Q: How does an antibody grip a surface where greasy side chains, charged groups and exposed backbone lie side by side? That is the problem posed by this site on a thioredoxin family protein from Bacteroidales.

The target, possibly one domain of the full protein, is: MYNTLTTVQTRAVVLVSSLEEFKSYLNTSLVAVCFTATWSGPCKMYKPIYHKVSEKYTASVCRFLEVDVDESPELAELFNVVKVPTTIIIKNGEVVAQALGILTEAALTELIESYKVK

The starting antibody Fv is: VH: QVQLQQPGTDLVKPGASVKLSCKASGYSFFLIAMHWVKQRPGQGLEWIGNILLDDGKINQNEKFKNKATLTVDKSSSTAYMHLSSLTSEDSAVYYCAILQPGSKYWGQGTTLTVSS VL: DIVMTQSQKFMSTSVGDRVSVTCKASQNIRIAVAWYQQKPGQSPKALIYSASFRASGVPDRFTGSGSGTDFTLTISDVQSEDLTEYFCEQLYDTPPTFGGGTKLEIK

Predicted starting complex, target first:
Amino acid sequence: MYNTLTTVQTRAVVLVSSLEEFKSYLNTSLVAVCFTATWSGPCKMYKPIYHKVSEKYTASVCRFLEVDVDESPELAELFNVVKVPTTIIIKNGEVVAQALGILTEAALTELIESYKVK
Amino acid sequence: QVQLQQPGTDLVKPGASVKLSCKASGYSFFLIAMHWVKQRPGQGLEWIGNILLDDGKINQNEKFKNKATLTVDKSSSTAYMHLSSLTSEDSAVYYCAILQPGSKYWGQGTTLTVSS
Amino acid sequence: DIVMTQSQKFMSTSVGDRVSVTCKASQNIRIAVAWYQQKPGQSPKALIYSASFRASGVPDRFTGSGSGTDFTLTISDVQSEDLTEYFCEQLYDTPPTFGGGTKLEIK
Repeated sequence: MYNTLTTVQTRAVVLVSSLEEFKSYLNTSLVAVCFTATWSGPCKMYKPIYHKVSEKYTASVCRFLEVDVDESPELAELFNVVKVPTTIIIKNGEVVAQALGILTEAALTELIESYKVK
Repeated sequence: QVQLQQPGTDLVKPGASVKLSCKASGYSFFLIAMHWVKQRPGQGLEWIGNILLDDGKINQNEKFKNKATLTVDKSSSTAYMHLSSLTSEDSAVYYCAILQPGSKYWGQGTTLTVSS
Repeated sequence: DIVMTQSQKFMSTSVGDRVSVTCKASQNIRIAVAWYQQKPGQSPKALIYSASFRASGVPDRFTGSGSGTDFTLTISDVQSEDLTEYFCEQLYDTPPTFGGGTKLEIK
């Protein structure tokens, strides 16, 4: 089977390492962002939950981003992130929600569904 | 620390126009929208619209489409709302507000009186 | 537009009581609800967002609950400064809309 690198998006969560890259995803009307760190036990617990929820949505409905706070401290500062994990919801270019700590699959899904563009 | 500064009062005649201001300080404007809300006694709160402070993109309540025009001057960190063809129904307190993660910050409001 | 209804315009309570302010949406809005406190002559102050998340600096005696169409702001151990007006707001669909308000008064 020919592997076409430009026609299939198989990764639901995108790791973002710079402000310019981050801005490139804001053309989607709903964006979720998970601020994380490799040393954090809570982040290790949350990562599979975040990824599982991301699989429920196409990129056109909600783009799921991940930002490592040690690799991209400038992004963490812009959003005033003081704890990891932190989940931020951006709707039409505006931050509309912030959740500190681990969200259950149901809680994260409910946030996405509540702010999804109708 | 976010602060939103609005003039306290304005008195205008029917048929005139007014430009209300809201100066934001203590905040980066990245992914921040300025919201405008009208409050009349007995009428409650009404959302007028918002404007993204970084690029000027507007979302507006259809009810106010022909009444209110939203702009932003990024260099002075000031959002503006122009109200046209004023009537007594435009007499209200007008708030600007932004959402910061975990909270929403409101200006003190401008009391607009349209009279005689 | 989504209509947010606060059926009680006035509620009587006493300092130290537990009181619940209710808000009903005209359609399912999931958890896209905020609650505000407004004291006379002041701008609104956010208390709760996304139905149950307390805004920064809000005392633990304020709790939000509900999903779908029925939402509740509960104030436990009511203080004298809590005897003021409360509004709900939906942020589920454009335009965002507000409830008519509920004023807590001393019994």

A: It has to cover the greasy parts while giving partners to the polar groups it buries. The structures here are computed, and every change in binding is a prediction rather than a measurement. Numbering runs sequentially along each chain, not by an antibody scheme. H: and L: mark the heavy and light chains, and unprefixed residues belong to the target. Each candidate is compared with the parent, the best design so far.

Q: H:Pro101, in CDR-H3, rests against the strand residues Val95 and Gln98. Is H:P101Q good or bad for predicted binding?

A: Good, and the swap is carried forward. The glutamine keeps the Gln98 contact but leaves Val95, so contacts alone don't explain the gain. Removing proline's ring may let the loop settle more comfortably beside the strand.

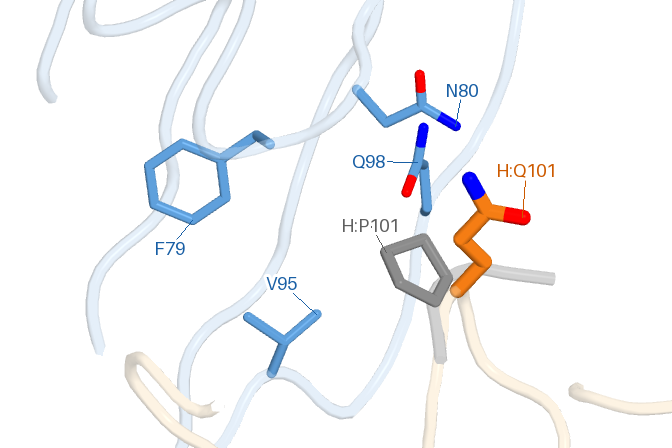
H:P101Q near Phe79, Asn80, Val95 and Gln98, with the old side chain gray, the new one orange and target residues blue. Each close-up shows one of several predicted models, with close polar atoms joined by dashes; the description keeps to bonds found in a majority of the models.

Q: L:Asp93, in CDR-L3, only grazes Lys118. Would L:D93N be worth keeping?

A: Not especially; predicted binding barely changes. Asparagine grazes the lysine too, which suggests that the lost negative charge contributes little.

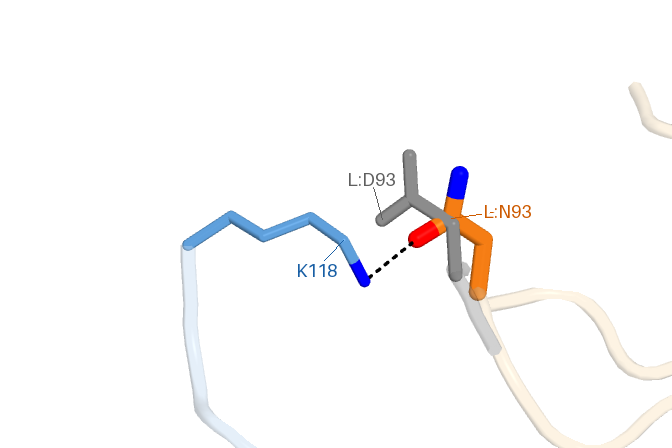
L:D93N beside Lys118.

Q: H:Leu52, in CDR-H2, hardly reaches Asn92, Gly93 and Glu94. Is the H:L52F candidate better, worse or the same?

A: Better, by prediction, and it becomes the parent. The phenylalanine lies against Gly93 and Glu94, probably because a broad, flat ring can cover backbone that glycine leaves exposed. Elsewhere, a backbone hydrogen bond with Val95 passes from H:Leu31 to H:Gly102. L:Tyr49 gains Ala97 and L:Phe53 gains Leu111, while the heavy chain gives up contacts with Leu26 and Leu78. The benefit may partly reflect this wider adjustment.

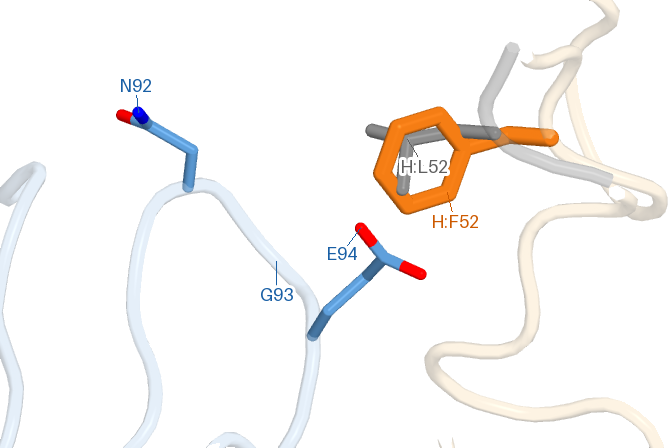
H:L52F with Asn92, Gly93 and Glu94.

Q: L:Tyr92, in CDR-L3, leans on Ser114 and Lys118 and makes a backbone hydrogen bond to Lys91. Is L:Y92E good or bad?

A: Bad, with a large predicted loss. Glutamate forms a salt bridge with Lys118 but loses Ser114 and the Lys91 bond. The antibody shifts, moving H:Ser28 toward Leu78 and Asn80 and breaking the bond between H:Gly102 and Val95. An exposed ion pair is apparently a poor substitute for the ring's packing.

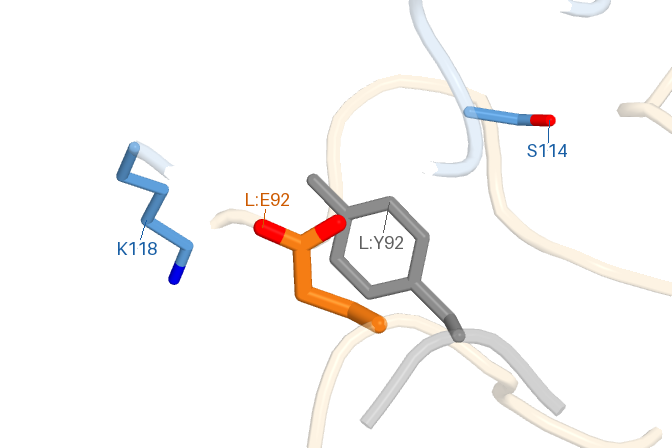
L:Y92E with Ser114 and Lys118.

Q: L:Phe53, in CDR-L2, covers Ala99, Leu103 and Leu111. If L:F53Y were adopted, would it be worth keeping?

A: Not particularly, as computed binding stays about level. Tyrosine covers the same hydrophobic patch, so the ring seems to do the work and the hydroxyl is simply tolerated.

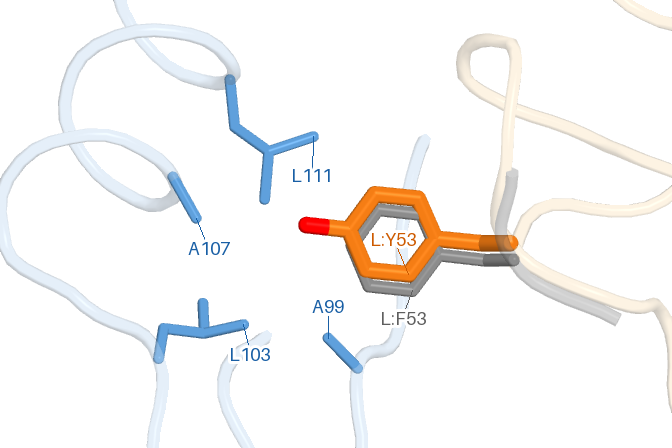
L:F53Y with Ala99, Leu103, Ala107 and Leu111.

Q: L:Ala32, in CDR-L1, sits against the helix residue Tyr115. How does L:A32Y compare with the parent?

A: It is predicted to be far worse. The new tyrosine touches Ser114 and Tyr115 and hydrogen-bonds to the backbone of Lys116, but the antibody moves. H:Phe30 loses Leu26, H:Leu31 loses Gly93 and H:Gln101 loses Gln98. The likely cause is a ring too large for the space, with costs reaching across to the other chain.

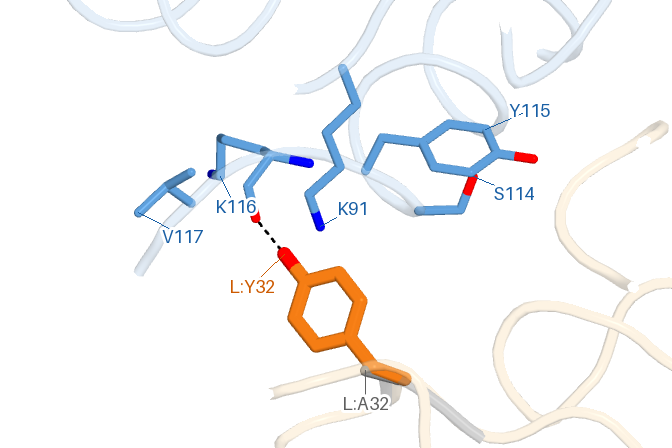
L:A32Y near Ser114, Tyr115 and Lys116, with the old binder laid onto the new pose.

Q: H:Gly102, in CDR-H3, makes that backbone-to-backbone hydrogen bond with Val95. Good or bad for binding: H:G102W?

A: Bad, and by a wide predicted margin. Tryptophan packs against Gln98 and hydrogen-bonds to it, but the Val95 bond disappears. H:Gln101 also loses Gln98, and L:Tyr49 loses Ala97. Having no side chain probably lets glycine bring the loop close to the strand.

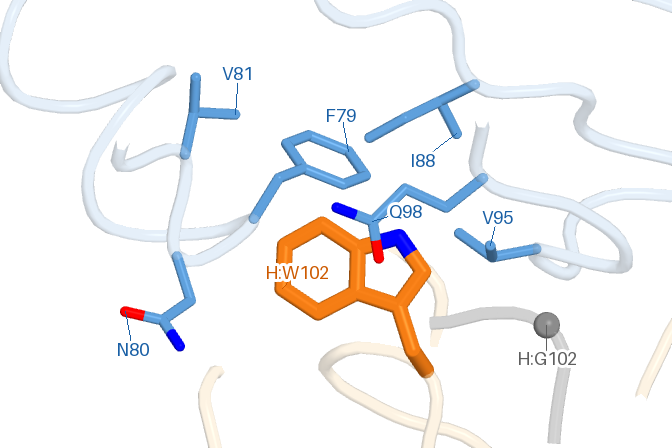
H:G102W near Phe79, Val95 and Gln98, with the old binder laid onto the new pose.

Q: H:Ala33, in CDR-H1, touches Glu94. Would H:A33S be worth adopting?

A: Not especially; the prediction hardly moves. Serine hydrogen-bonds to Glu94, but that may only repay the cost of taking its hydroxyl out of water. The parent already supplies Glu94 with a partner, H:His35.

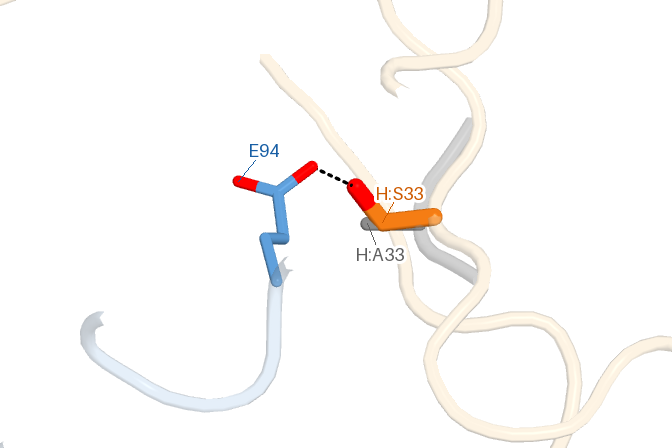
H:A33S beside Glu94.

Q: H:Tyr27, also in CDR-H1, just brushes Glu77. Is H:Y27E better, worse or the same?

A: About the same in predicted binding. The glutamate makes no lasting target contact, while H:Phe30 picks up Leu78. This position seems too peripheral for either the ring or the charge to matter much.

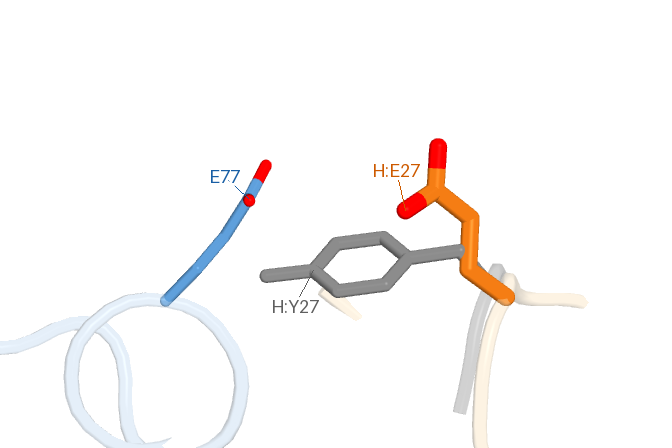
H:Y27E near Glu77.

Q: L:Leu91, in CDR-L3, makes only glancing contact with Lys91 and Tyr115. Is L:L91S good or bad?

A: Neither, according to the prediction. The serine makes a backbone hydrogen bond to Lys91, and H:Phe30 again reaches Leu78. Leucine appears to have little packing to lose, and the additions bring no clear gain.

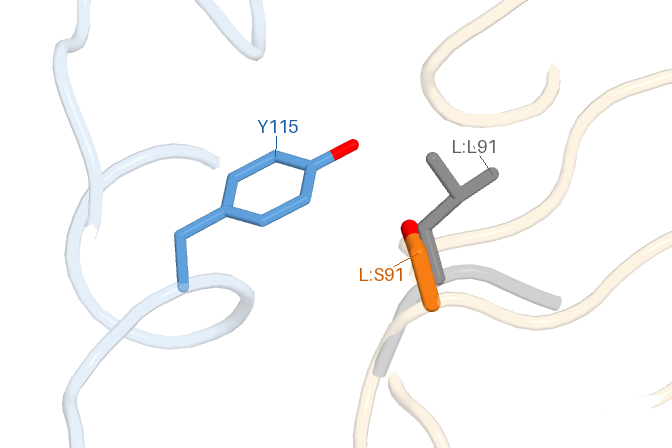
L:L91S near Tyr115.

Q: L:Ile31, in CDR-L1, nestles against Glu110 and Leu111, with a backbone hydrogen bond to Ser114. Would L:I31F be worth keeping?

A: No, predicted binding declines. Phenylalanine retains Glu110 and the Ser114 bond but loses Leu111. A compact, branched side chain seems to reach that leucine where a flat ring cannot.

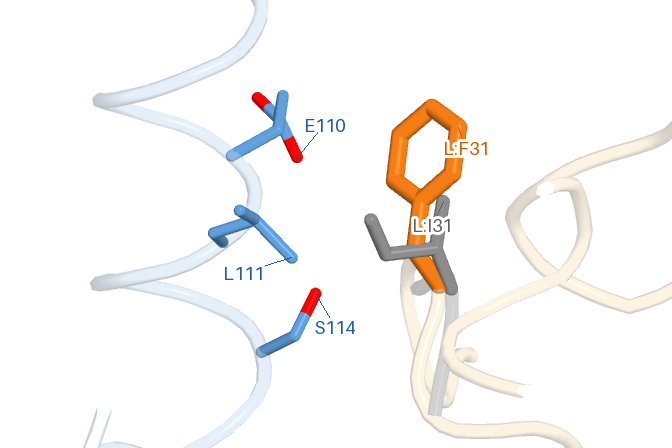
L:I31F with Glu110, Leu111 and Ser114.

Q: H:Gln101 lies against Gln98. With H:Phe52 now present, is the reverse swap H:Q101P better, worse or the same?

A: Worse, as modelled. Proline contacts Val95, Val96 and Ala97 but not Gln98. Amid other rearrangements, H:Leu31 loses Ile90 and Gly93, and H:Ala33 loses Glu94. Glutamine is thus favored with either residue at H:52, perhaps because proline constrains how the loop sits.

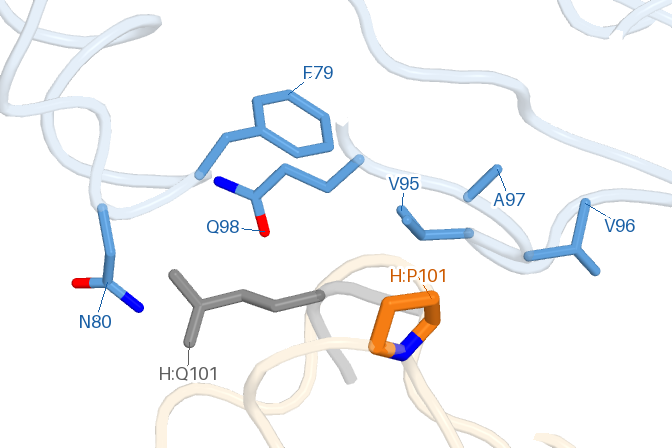
H:Q101P with Val95, Val96, Ala97 and Gln98.

Q: L:Arg30, in CDR-L1, lies along Glu110, Glu113 and Ser114 and forms a salt bridge with Glu110. Is L:R30G good or bad?

A: Neither; computed binding is roughly unchanged. Glycine only skims Ser114, the salt bridge is gone, and L:Phe53 loses Leu103. The contacts don't explain this tolerance, though a salt bridge competing with water may be worth little.

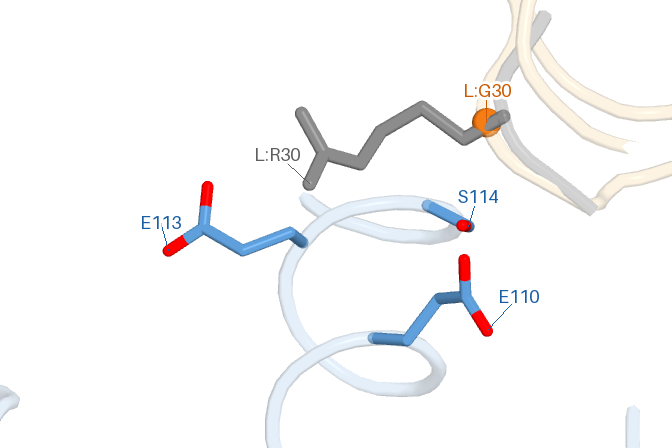
L:R30G with Glu110, Glu113 and Ser114.

Q: Back at L:Ile31, with its Glu110, Leu111 and Ser114 contacts, would L:I31Y be worth adopting?

A: No, binding is expected to weaken. Like phenylalanine, tyrosine keeps Glu110 and the backbone bond to Ser114 but misses Leu111. The shared result suggests that shape matters here, and that a hydroxyl cannot make up for it.

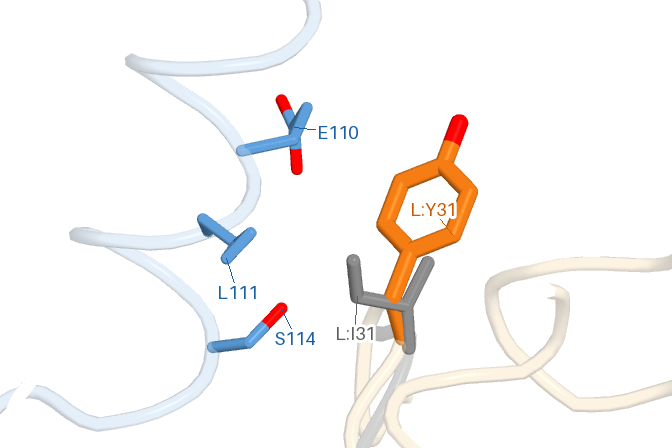
L:I31Y with Glu110, Leu111 and Ser114.

Q: L:Ser50, in CDR-L2, hydrogen-bonds to Tyr115. Where does L:S50R stand against the parent?

A: It is predicted to bind worse. Arginine reaches Leu111 and bonds to the backbone of Gln98, but gives up the Tyr115 bond. The heavy chain gains contacts around Leu78 and Asn80 while losing others with Leu26, Gly93 and Gln98. A long, charged side chain probably crowds a spot that serine fits.

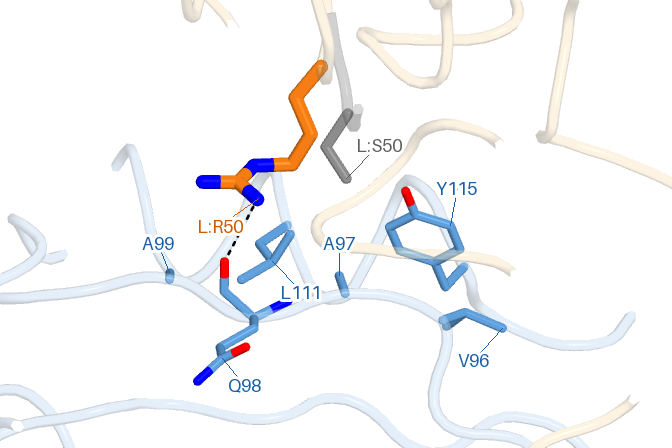
L:S50R with Gln98, Leu111 and Tyr115.

Q: H:Leu31, in CDR-H1, packs against Phe79, Ile90 and Gly93. Is H:L31S good or bad for binding?

A: Neither, in the prediction. Serine trades that packing for a hydrogen bond to the backbone of Gly93. H:Phe30 loses Phe79, but H:Phe29 moves onto Phe79 and Val95, and H:Ser28 bonds to the backbone of Leu78. These neighbors may compensate for the missing leucine.

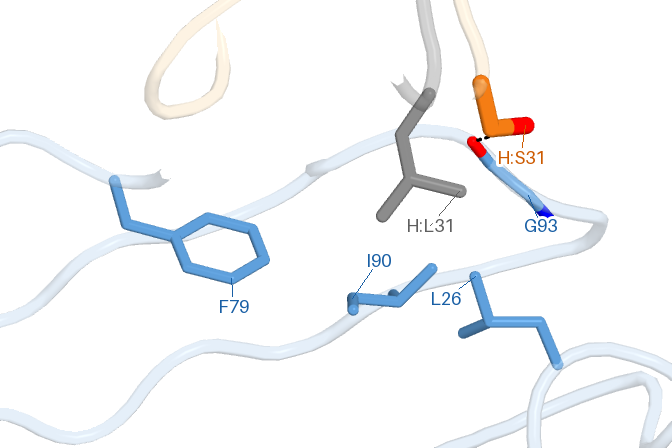
H:L31S with Leu26, Phe79, Ile90 and Gly93.

Q: Which design comes out best overall?

A: The one carrying H:P101Q and H:L52F. It is predicted to bind far better than the starting antibody, with a confidently modelled interface.

Its sequence is: VH: QVQLQQPGTDLVKPGASVKLSCKASGYSFFLIAMHWVKQRPGQGLEWIGNIFLDDGKINQNEKFKNKATLTVDKSSSTAYMHLSSLTSEDSAVYYCAILQQGSKYWGQGTTLTVSS VL: DIVMTQSQKFMSTSVGDRVSVTCKASQNIRIAVAWYQQKPGQSPKALIYSASFRASGVPDRFTGSGSGTDFTLTISDVQSEDLTEYFCEQLYDTPPTFGGGTKLEIK

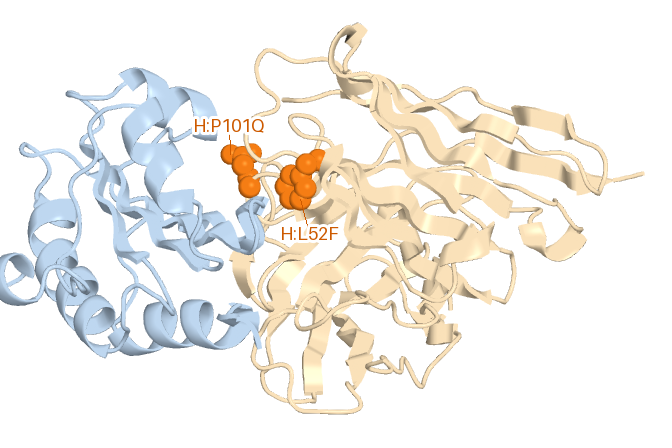
The whole final complex, with the target pale blue, the binder pale orange and the side chains changed by H:P101Q and H:L52F as orange spheres.

Q: What does this target want from a binder?

A: Along the strand and the loop before it, the predictions favor a flat ring at H:52 over Gly93 and Glu94, glutamine rather than proline at H:101, and glycine at H:102 for the backbone bond with Val95. Around the helix from Glu110 to Tyr115, they favor branched isoleucine at L:31, small residues at L:32 and L:50, and tyrosine at L:92. Either phenylalanine or tyrosine serves at L:53.

H:Phe30 covers Leu19, Phe22, Lys23, Leu26 and Phe79, while H:His35, H:Leu99 and L:Tyr49 hold the strand, though no swap tests their importance. H:27, H:31, H:33, L:30, L:91 and L:93 each tolerate the one swap tried.

The predictions argue against bulk at H:102, L:32 and L:50, against rings at L:31, and against trading the L:92 ring for a charge. On this surface, they favor a close fit over an extra hydrogen bond or salt bridge that disturbs the rest of the interface.